Substitutions in a minibinder against a MobA-like NTP transferase

The target is a MobA-like NTP transferase domain-containing protein from Bacillales.

Target sequence: MTHTAIVLAAGRSSRMGTLKGLLPWQGTTLFEHQLQNLMESVFSDIVVVLGYKAEEFIPIAKKYPIKIIMNEQFHEGKCSSIISGVKTAVKSAETILITSVDQPLQSFTVNRLAESLAKSGGLIAVPSHQCKRGHPILFSAQLRSDLLSIKEERMGLRFVIQKHEKALLEVPVENDEIHLNLNKQADYINALKK

Starting binder sequence: KELTLEEKKIEYYHLLMAVKHKIIEYEDSEDEEDKKLLEKYRAARDLIKGYSKSVKQKKDKEFEKNSKEGAKEDIVKLLQ

Folding the sequences together gives this model.
Amino acid sequence: MTHTAIVLAAGRSSRMGTLKGLLPWQGTTLFEHQLQNLMESVFSDIVVVLGYKAEEFIPIAKKYPIKIIMNEQFHEGKCSSIISGVKTAVKSAETILITSVDQPLQSFTVNRLAESLAKSGGLIAVPSHQCKRGHPILFSAQLRSDLLSIKEERMGLRFVIQKHEKALLEVPVENDEIHLNLNKQADYINALKK
Amino acid sequence: KELTLEEKKIEYYHLLMAVKHKIIEYEDSEDEEDKKLLEKYRAARDLIKGYSKSVKQKKDKEFEKNSKEGAKEDIVKLLQ
């Protein structure tokens, strides 16, 4: 079973004076943390979508057995980056994971998503902790056309999730790391204190 | 031979990816020789993950040490 992961690293991080993906995290950077956990997972097709200051990420990304693509439309929002990643996913992919560098993941979590989706026959799997959904989100490749059709003015991925809510699987996990969104400096500093 | 821990970890990731692709290639075969190869690739995957995990644990301990010894303060200043 072929599982594809799309790592979104195309956005700006201007308020921090540095790129979020290059911030220290658990002995490496946020960007490498995501890649290393995906390497240790069942995911065998990994697509990194770069954009803003891509030249800072390329030397790091080239070390790994992954696909690197450039989205020159990154300033238009996440939808263009997701679409570019989905177009690059191998045709044999049976699932598509969408993740961002500011939402650190664990290999255990994404393996649980893949296993649970395969067993259920559902279309979407999300991790859950204390009855609250988190990240990342795993889509069946049956939704490839839906993913390719997302638009910023229609709430992007949220529209796809809402459309297929009845086929969505909440996958219990034992940690709240799935709820992290390192969007601002305070979030990052607070996460380091743990 | 004089690879750093980081360079060794990267080589393990390349091996791990190659083995994952081999597992996918053979996992649905009914051929008995393919089933034997699949078992060998699964064993190789587990071994490579064990080595990579050992290297990661050393890096995590080094990061935690730096955080305790004032690296936190430097990181906070850098982020401001």

Every structure and every effect on binding described here is computed by a predictive model, and none is measured.

1. With E6Q/K56H/L79E in the binder, predicted affinity falls sharply, so the starting design remains the reference, meaning the best design so far. In the reference, binder E6 forms a salt bridge with target K63 despite lying near target E32, and binder K56 pairs with target E40. The mutant cannot be placed reliably on the target. Losing these charge pairs is a plausible cause, although the substitution at 79, outside the interface, could also contribute.

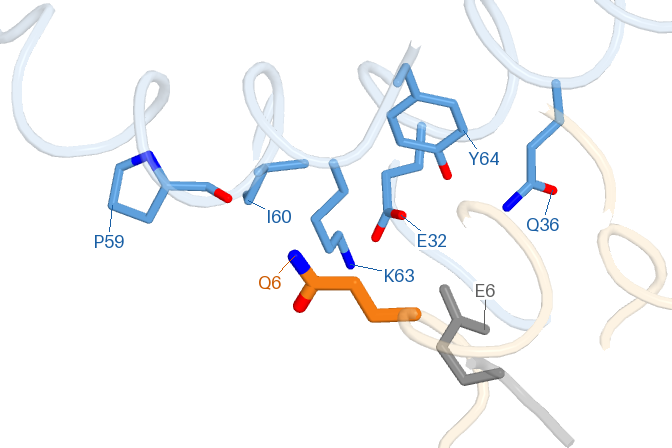
E6Q overlaid on the reference pose near target E32, K63 and Y64, with the old side chain gray, the new one orange and target residues blue. In every panel, a dashed line is a polar contact in that particular model; some don't hold up in repeat predictions, and the text doesn't count them.

2. E27D/S52T/Q80G leaves predicted affinity about where it was. The shorter binder D27 still hydrogen bonds to the backbone of target M1, and T52 only grazes target E40, as the serine does. Binder I24 loses its contact with target M1 at no evident cost.

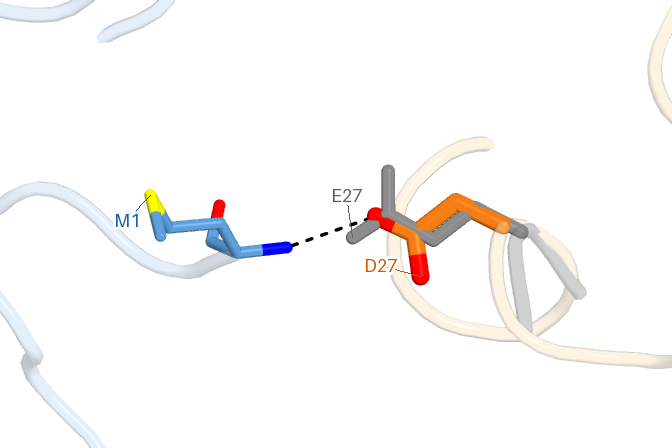
E27D beside target M1.

3. H21Q/D60Y/Q80E is level with the reference by the score. Glutamine at binder position 21 preserves the histidine's hydrogen bond to the backbone of target S44, while positions 60 and 80 stay off the interface. The hydrogen bond from binder K9 to target Q36 disappears, which suggests that it contributes little.

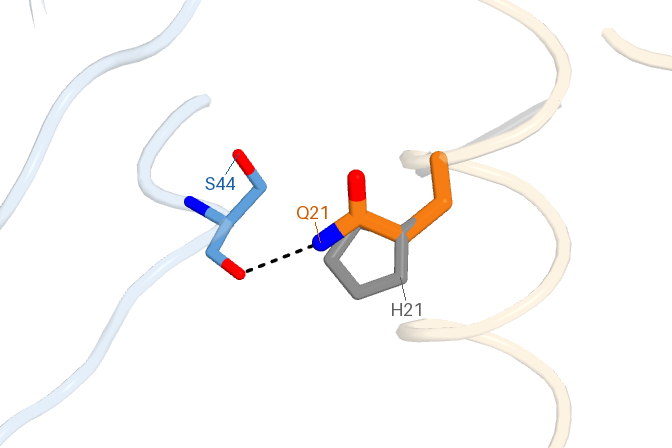
H21Q beside target S44.

4. L16H/F63L/Q80M is strongly disfavored by the calculation, which finds no dependable binding arrangement. Of the replaced binder residues, only L16 reaches the target, brushing M39 and E40. A polar ring may suit that spot poorly, or F63L may disturb the binder's own fold, but such light contacts do not explain so large a loss.

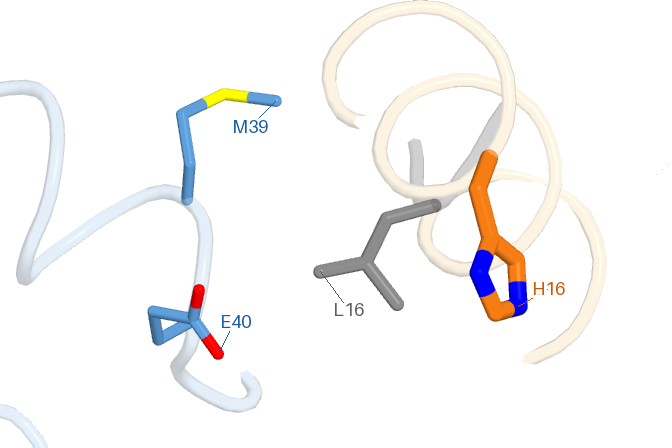
L16H next to target M39 and E40.

5. H21M/E27G/L79M performs about the same as the reference in silico. The binder gives up its hydrogen bonds from positions 21 and 27 to the backbones of target S44 and M1, along with the packing of I24 against target M1. This end of the binder's first helix therefore appears forgiving.

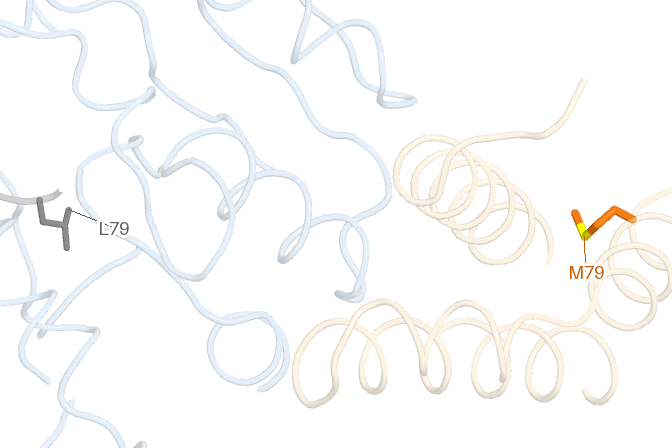
L79M, with the old binder overlaid on the new pose and no target residue near enough to draw.

6. I10R/K56Y/D60E is inferior by the score. Binder I10 rests against target K63 and Y64, whereas R10 keeps only K63, a residue of like charge. Binder Y56 leans on target Q36 in place of the salt bridge to E40, and binder Y13 also loses its hydrogen bond and packing with E40. A looser hold on target Y64 and E40 may account for the decline.

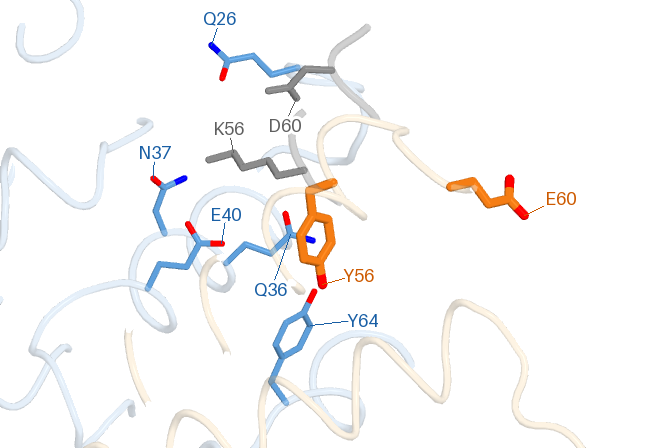
K56Y and D60E with target Q36, N37, E40 and Y64.

7. For K56Q/D60I/L79E, predicted affinity is essentially unchanged. Binder Q56 makes no lasting contact, so the salt bridge to target E40 looks dispensable here. Because L79E is also tolerated, suspicion for the first mutant shifts toward E6Q, although histidine at 56 may behave differently from glutamine.

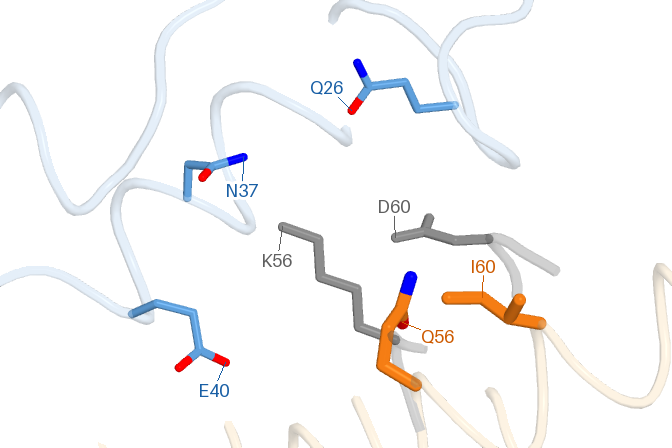
K56Q and D60I with target Q26, N37 and E40.

8. E6N/Y13F/H21N underperforms badly in silico, and its position on the target is uncertain. In the reference, binder Y13 lies among target Q36, M39, E40 and Y64 and hydrogen bonds to E40. Phenylalanine keeps the ring without the hydroxyl, and E6N removes the charge that pairs with target K63. Since position 21 tolerates glutamine and methionine, the other two substitutions are the likelier causes.

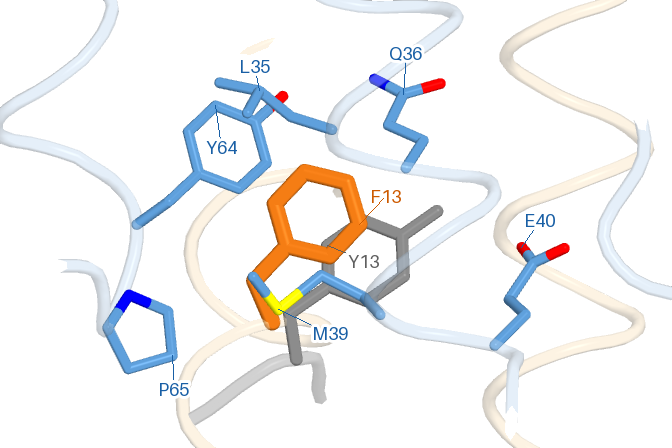
Y13F overlaid on the reference pose among target Q36, M39, E40 and Y64.

9. Predicted affinity falls steeply with I10V/M17G/A71N. Binder M17 fits against target M39, S44 and P65, and glycine, lacking a side chain, hardly reaches that surface. The smaller V10 loses target Y64, and the binder shifts, with L16 now against target M39. Reduced hydrophobic packing is the likely reason, perhaps compounded by glycine's tendency to destabilize helices.

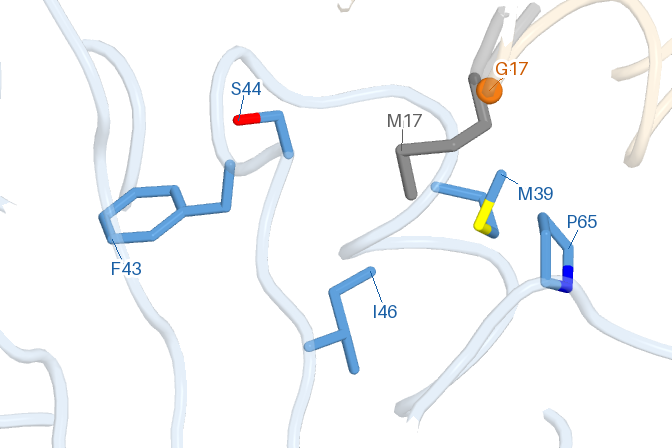
M17G facing target M39, F43, S44, I46 and P65.

10. Y13W/K56R/F63E outperforms the starting design in silico and becomes the reference. Binder W13 covers the same target residues as the tyrosine, without the hydrogen bond to E40. R56 retains the salt bridge to target E40, and binder K49 now lies against that glutamate too. Meanwhile binder I10 loses target Y64, and K9 and H14 lose their hydrogen bonds to the target. This mixed picture does not reveal which substitution helps.

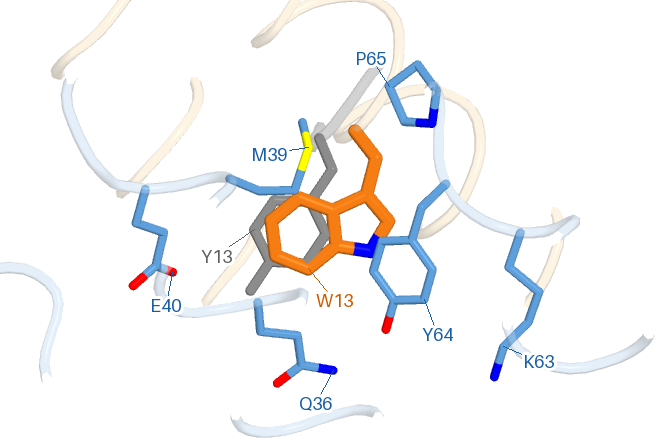
Y13W among target Q36, M39, E40 and Y64.

11. K20I/I24Y/D28E is far inferior to the new reference by the score, and no trustworthy complex emerges. Binder K20 donates hydrogen bonds to the backbone of target L38, M39, S41 and F43, where a helix gives way to a loop. An amino group suits the exposed carbonyls at a helix end, and isoleucine offers them nothing. That makes K20I the leading suspect, though the bulkier Y24 near target M1 may add to the loss.

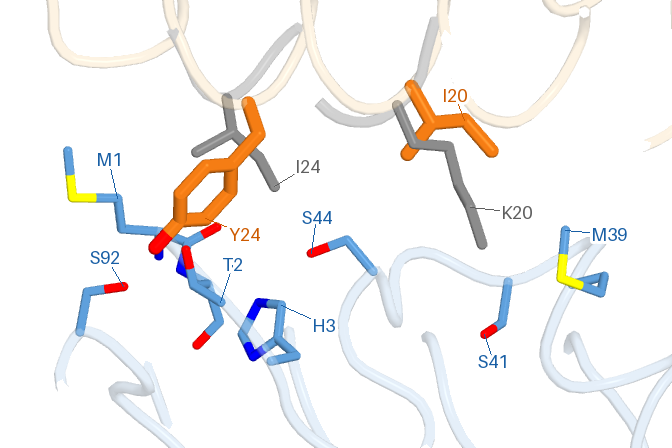
K20I and I24Y overlaid on the reference pose near target M1, M39, S41 and S44.

12. The calculation heavily disfavors E6L/M17V/R56V and cannot settle on how it docks. The mutant removes the charges that pair with target K63 and E40. It also replaces binder M17, which here spans target M39, S44, I46 and P65, with a short, branched residue. Given the tolerance of K56Q, positions 6 and 17 probably matter most.

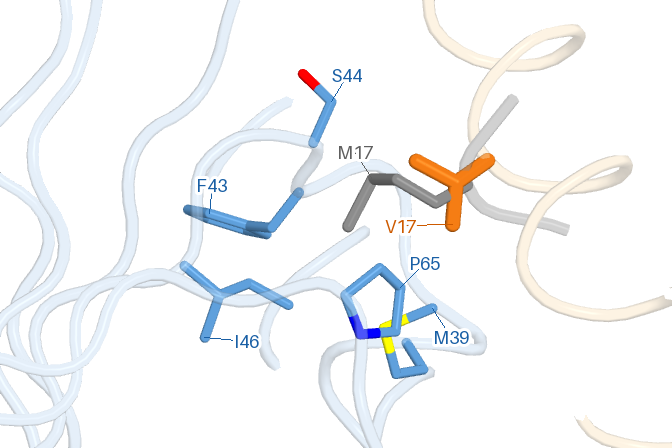
M17V overlaid on the reference pose, facing target M39, S44, I46 and P65.

13. With W13Y/L47F/S52L, predicted affinity rises, and this mutant becomes the reference, retaining R56 and E63. The restored binder Y13 hydrogen bonds to target E40 again, I10 regains target Y64, and H14 regains the backbone of target K63. Binder L52 and L16 now press against target E40 as K49 lets go, while F47 makes no stable target contact. Leucines may suit the aliphatic stem of that glutamate, but the gain cannot be assigned to one substitution.

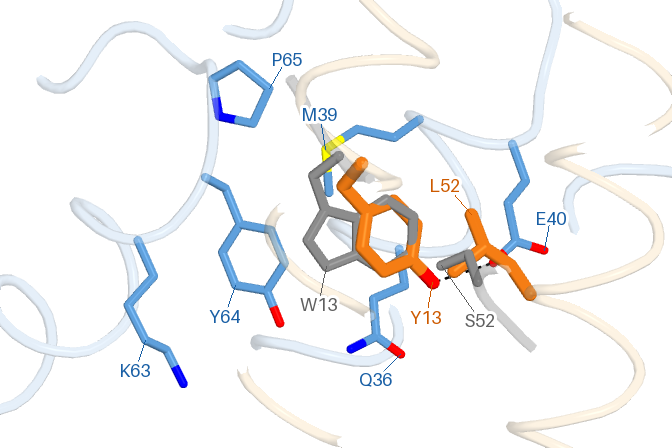
W13Y and S52L with target Q36, M39, E40 and Y64.

14. L16W/I24Y/E27I underperforms the reference in silico. Binder Y24 adds packing with target S44 and a hydrogen bond to the backbone of V42, and binder K20 gains contacts as well. However, I27 cannot hydrogen bond to target M1, and binder L52 loses target E40 while W16 stays against it. The large tryptophan may crowd that site; in any case, added contacts do not guarantee a better prediction.

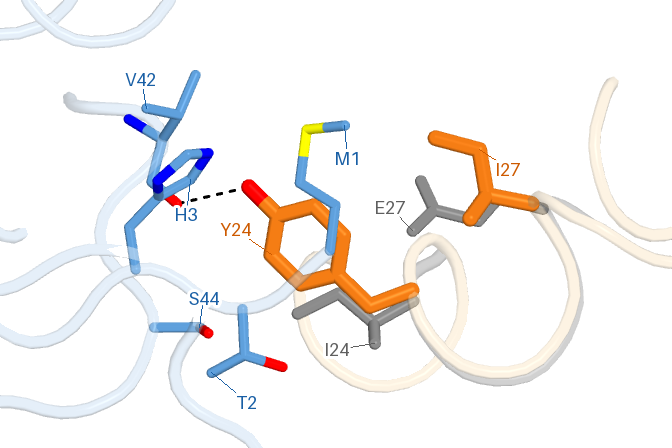
I24Y and E27I with target M1, V42 and S44.

15. Predicted affinity falls a long way for E6N/Y13D/E27D, which has no well-defined placement. Y13D removes the binder's central aromatic ring and puts a negative charge where it would face target E40, a likely source of repulsion. E27D is tolerated in the second mutant. E6N may contribute, although in this reference binder E6 sits near target E32 without a salt bridge to K63.

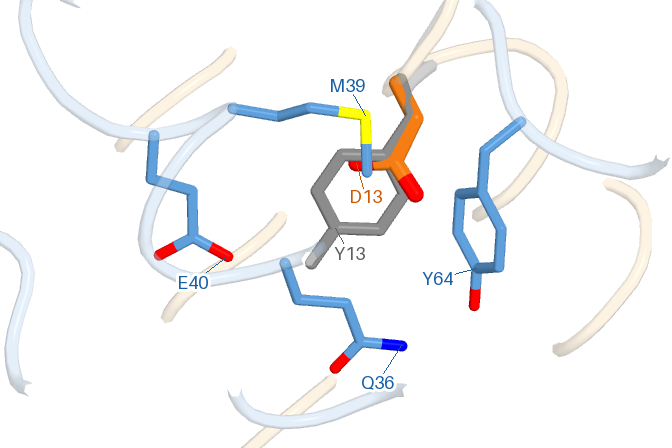
Y13D overlaid on the reference pose among target Q36, M39, E40 and Y64.

16. By the score, H14Y/L16N/E27V is greatly inferior. Binder Y14 touches more of target K63, Y64 and P65 than the histidine does, and N16 trades packing against target E40 for a hydrogen bond to the backbone of M39. V27 loses the bond to target M1, and binder M17 slips off target I46. These contacts do not explain the size of the drop, though it echoes the earlier mutant with a polar residue at 16.

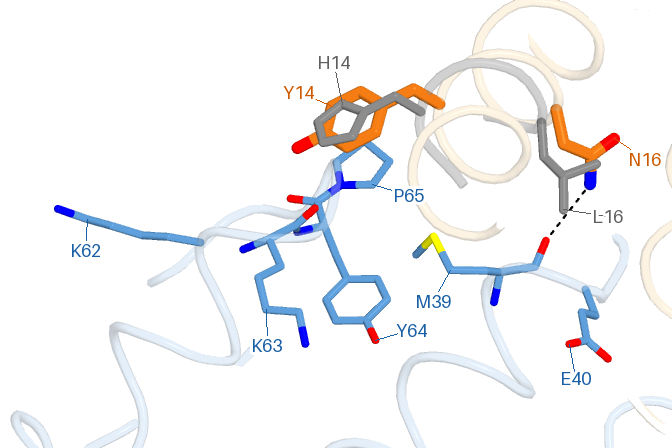
H14Y and L16N with target M39, E40, K63, Y64 and P65.

17. K49L/R56K/E63F is favored by the calculation and takes over as the reference. Binder L49 sits against target E40, which K49 only skims, and K56 maintains the salt bridge. Binder L52 loses its contact with target E40, as does I24 with target M1. Leucine at 49 may shield the glutamate's stem better, and F63, away from the target, may support the binder's fold, but neither effect is isolated.

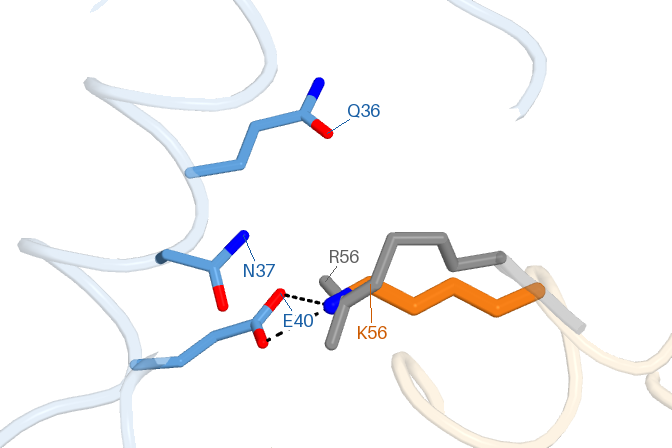
R56K with target Q36, N37 and E40.

18. K20L/H21N/L49A underperforms by a wide margin in silico and yields no credible bound structure. Leucine cannot reproduce the hydrogen bonds from binder K20 to the backbone of target M39, S41 and F43. Alanine at 49 is probably too short to reach target E40, and N21 changes the residue facing target S44. As with K20I, losing the lysine is a plausible main cause.

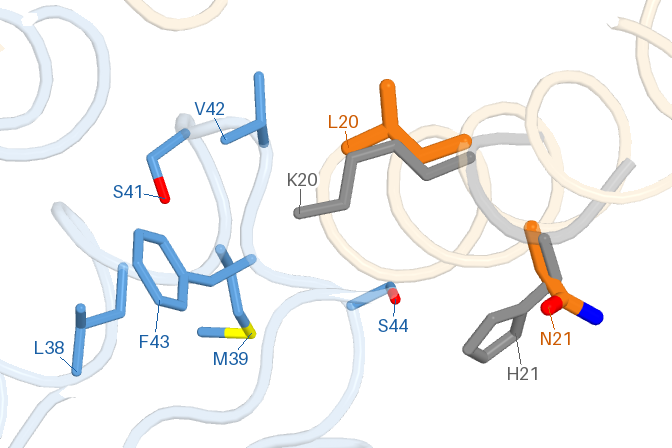
K20L and H21N overlaid on the reference pose near target M39, S41, F43 and S44.

The best design overall is mutant 17: KELTLEEKKIEYYHLLMAVKHKIIEYEDSEDEEDKKLLEKYRAARDFILGYLKSVKQKKDKEFEKNSKEGAKEDIVKLLQ

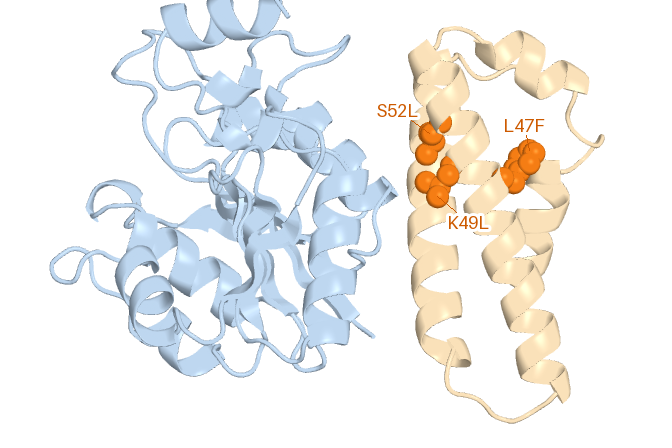
The final complex, with the target pale blue, the binder pale orange and the side chains that differ from the start shown as orange spheres.

This design has a confidently modelled interface and is far superior to the start by the score. Positions 13, 56 and 63 are back to their original residues, so the gain belongs jointly to L47F/K49L/S52L, all in the binder's second helix.

The predictions favor a binder whose first helix carries most of the interface. It needs a large aromatic at 13, tyrosine or tryptophan, against target Q36, M39, E40 and Y64; a long hydrophobic residue at 17 across target M39, I46 and P65; and lysine at 20 for the target backbone around M39 to F43. The better designs also keep binder E6, I10 and H14 facing target K63 to P65. Around target E40, they gain nonpolar packing from binder L16 together with a leucine at 49 or 52. Binder positions 21, 27 and 56 appear more permissive, as do 60, 79 and 80 outside the interface.

The calculation disfavors mutants that remove the charge at binder position 6 or 20, shorten 17, make 16 polar, or put aspartate at 13. Even phenylalanine at 13 and bulkier rings at 14, 16 or 24 appear only in losing mutants. Each of these comes with other substitutions, so they are best treated as likely liabilities to avoid.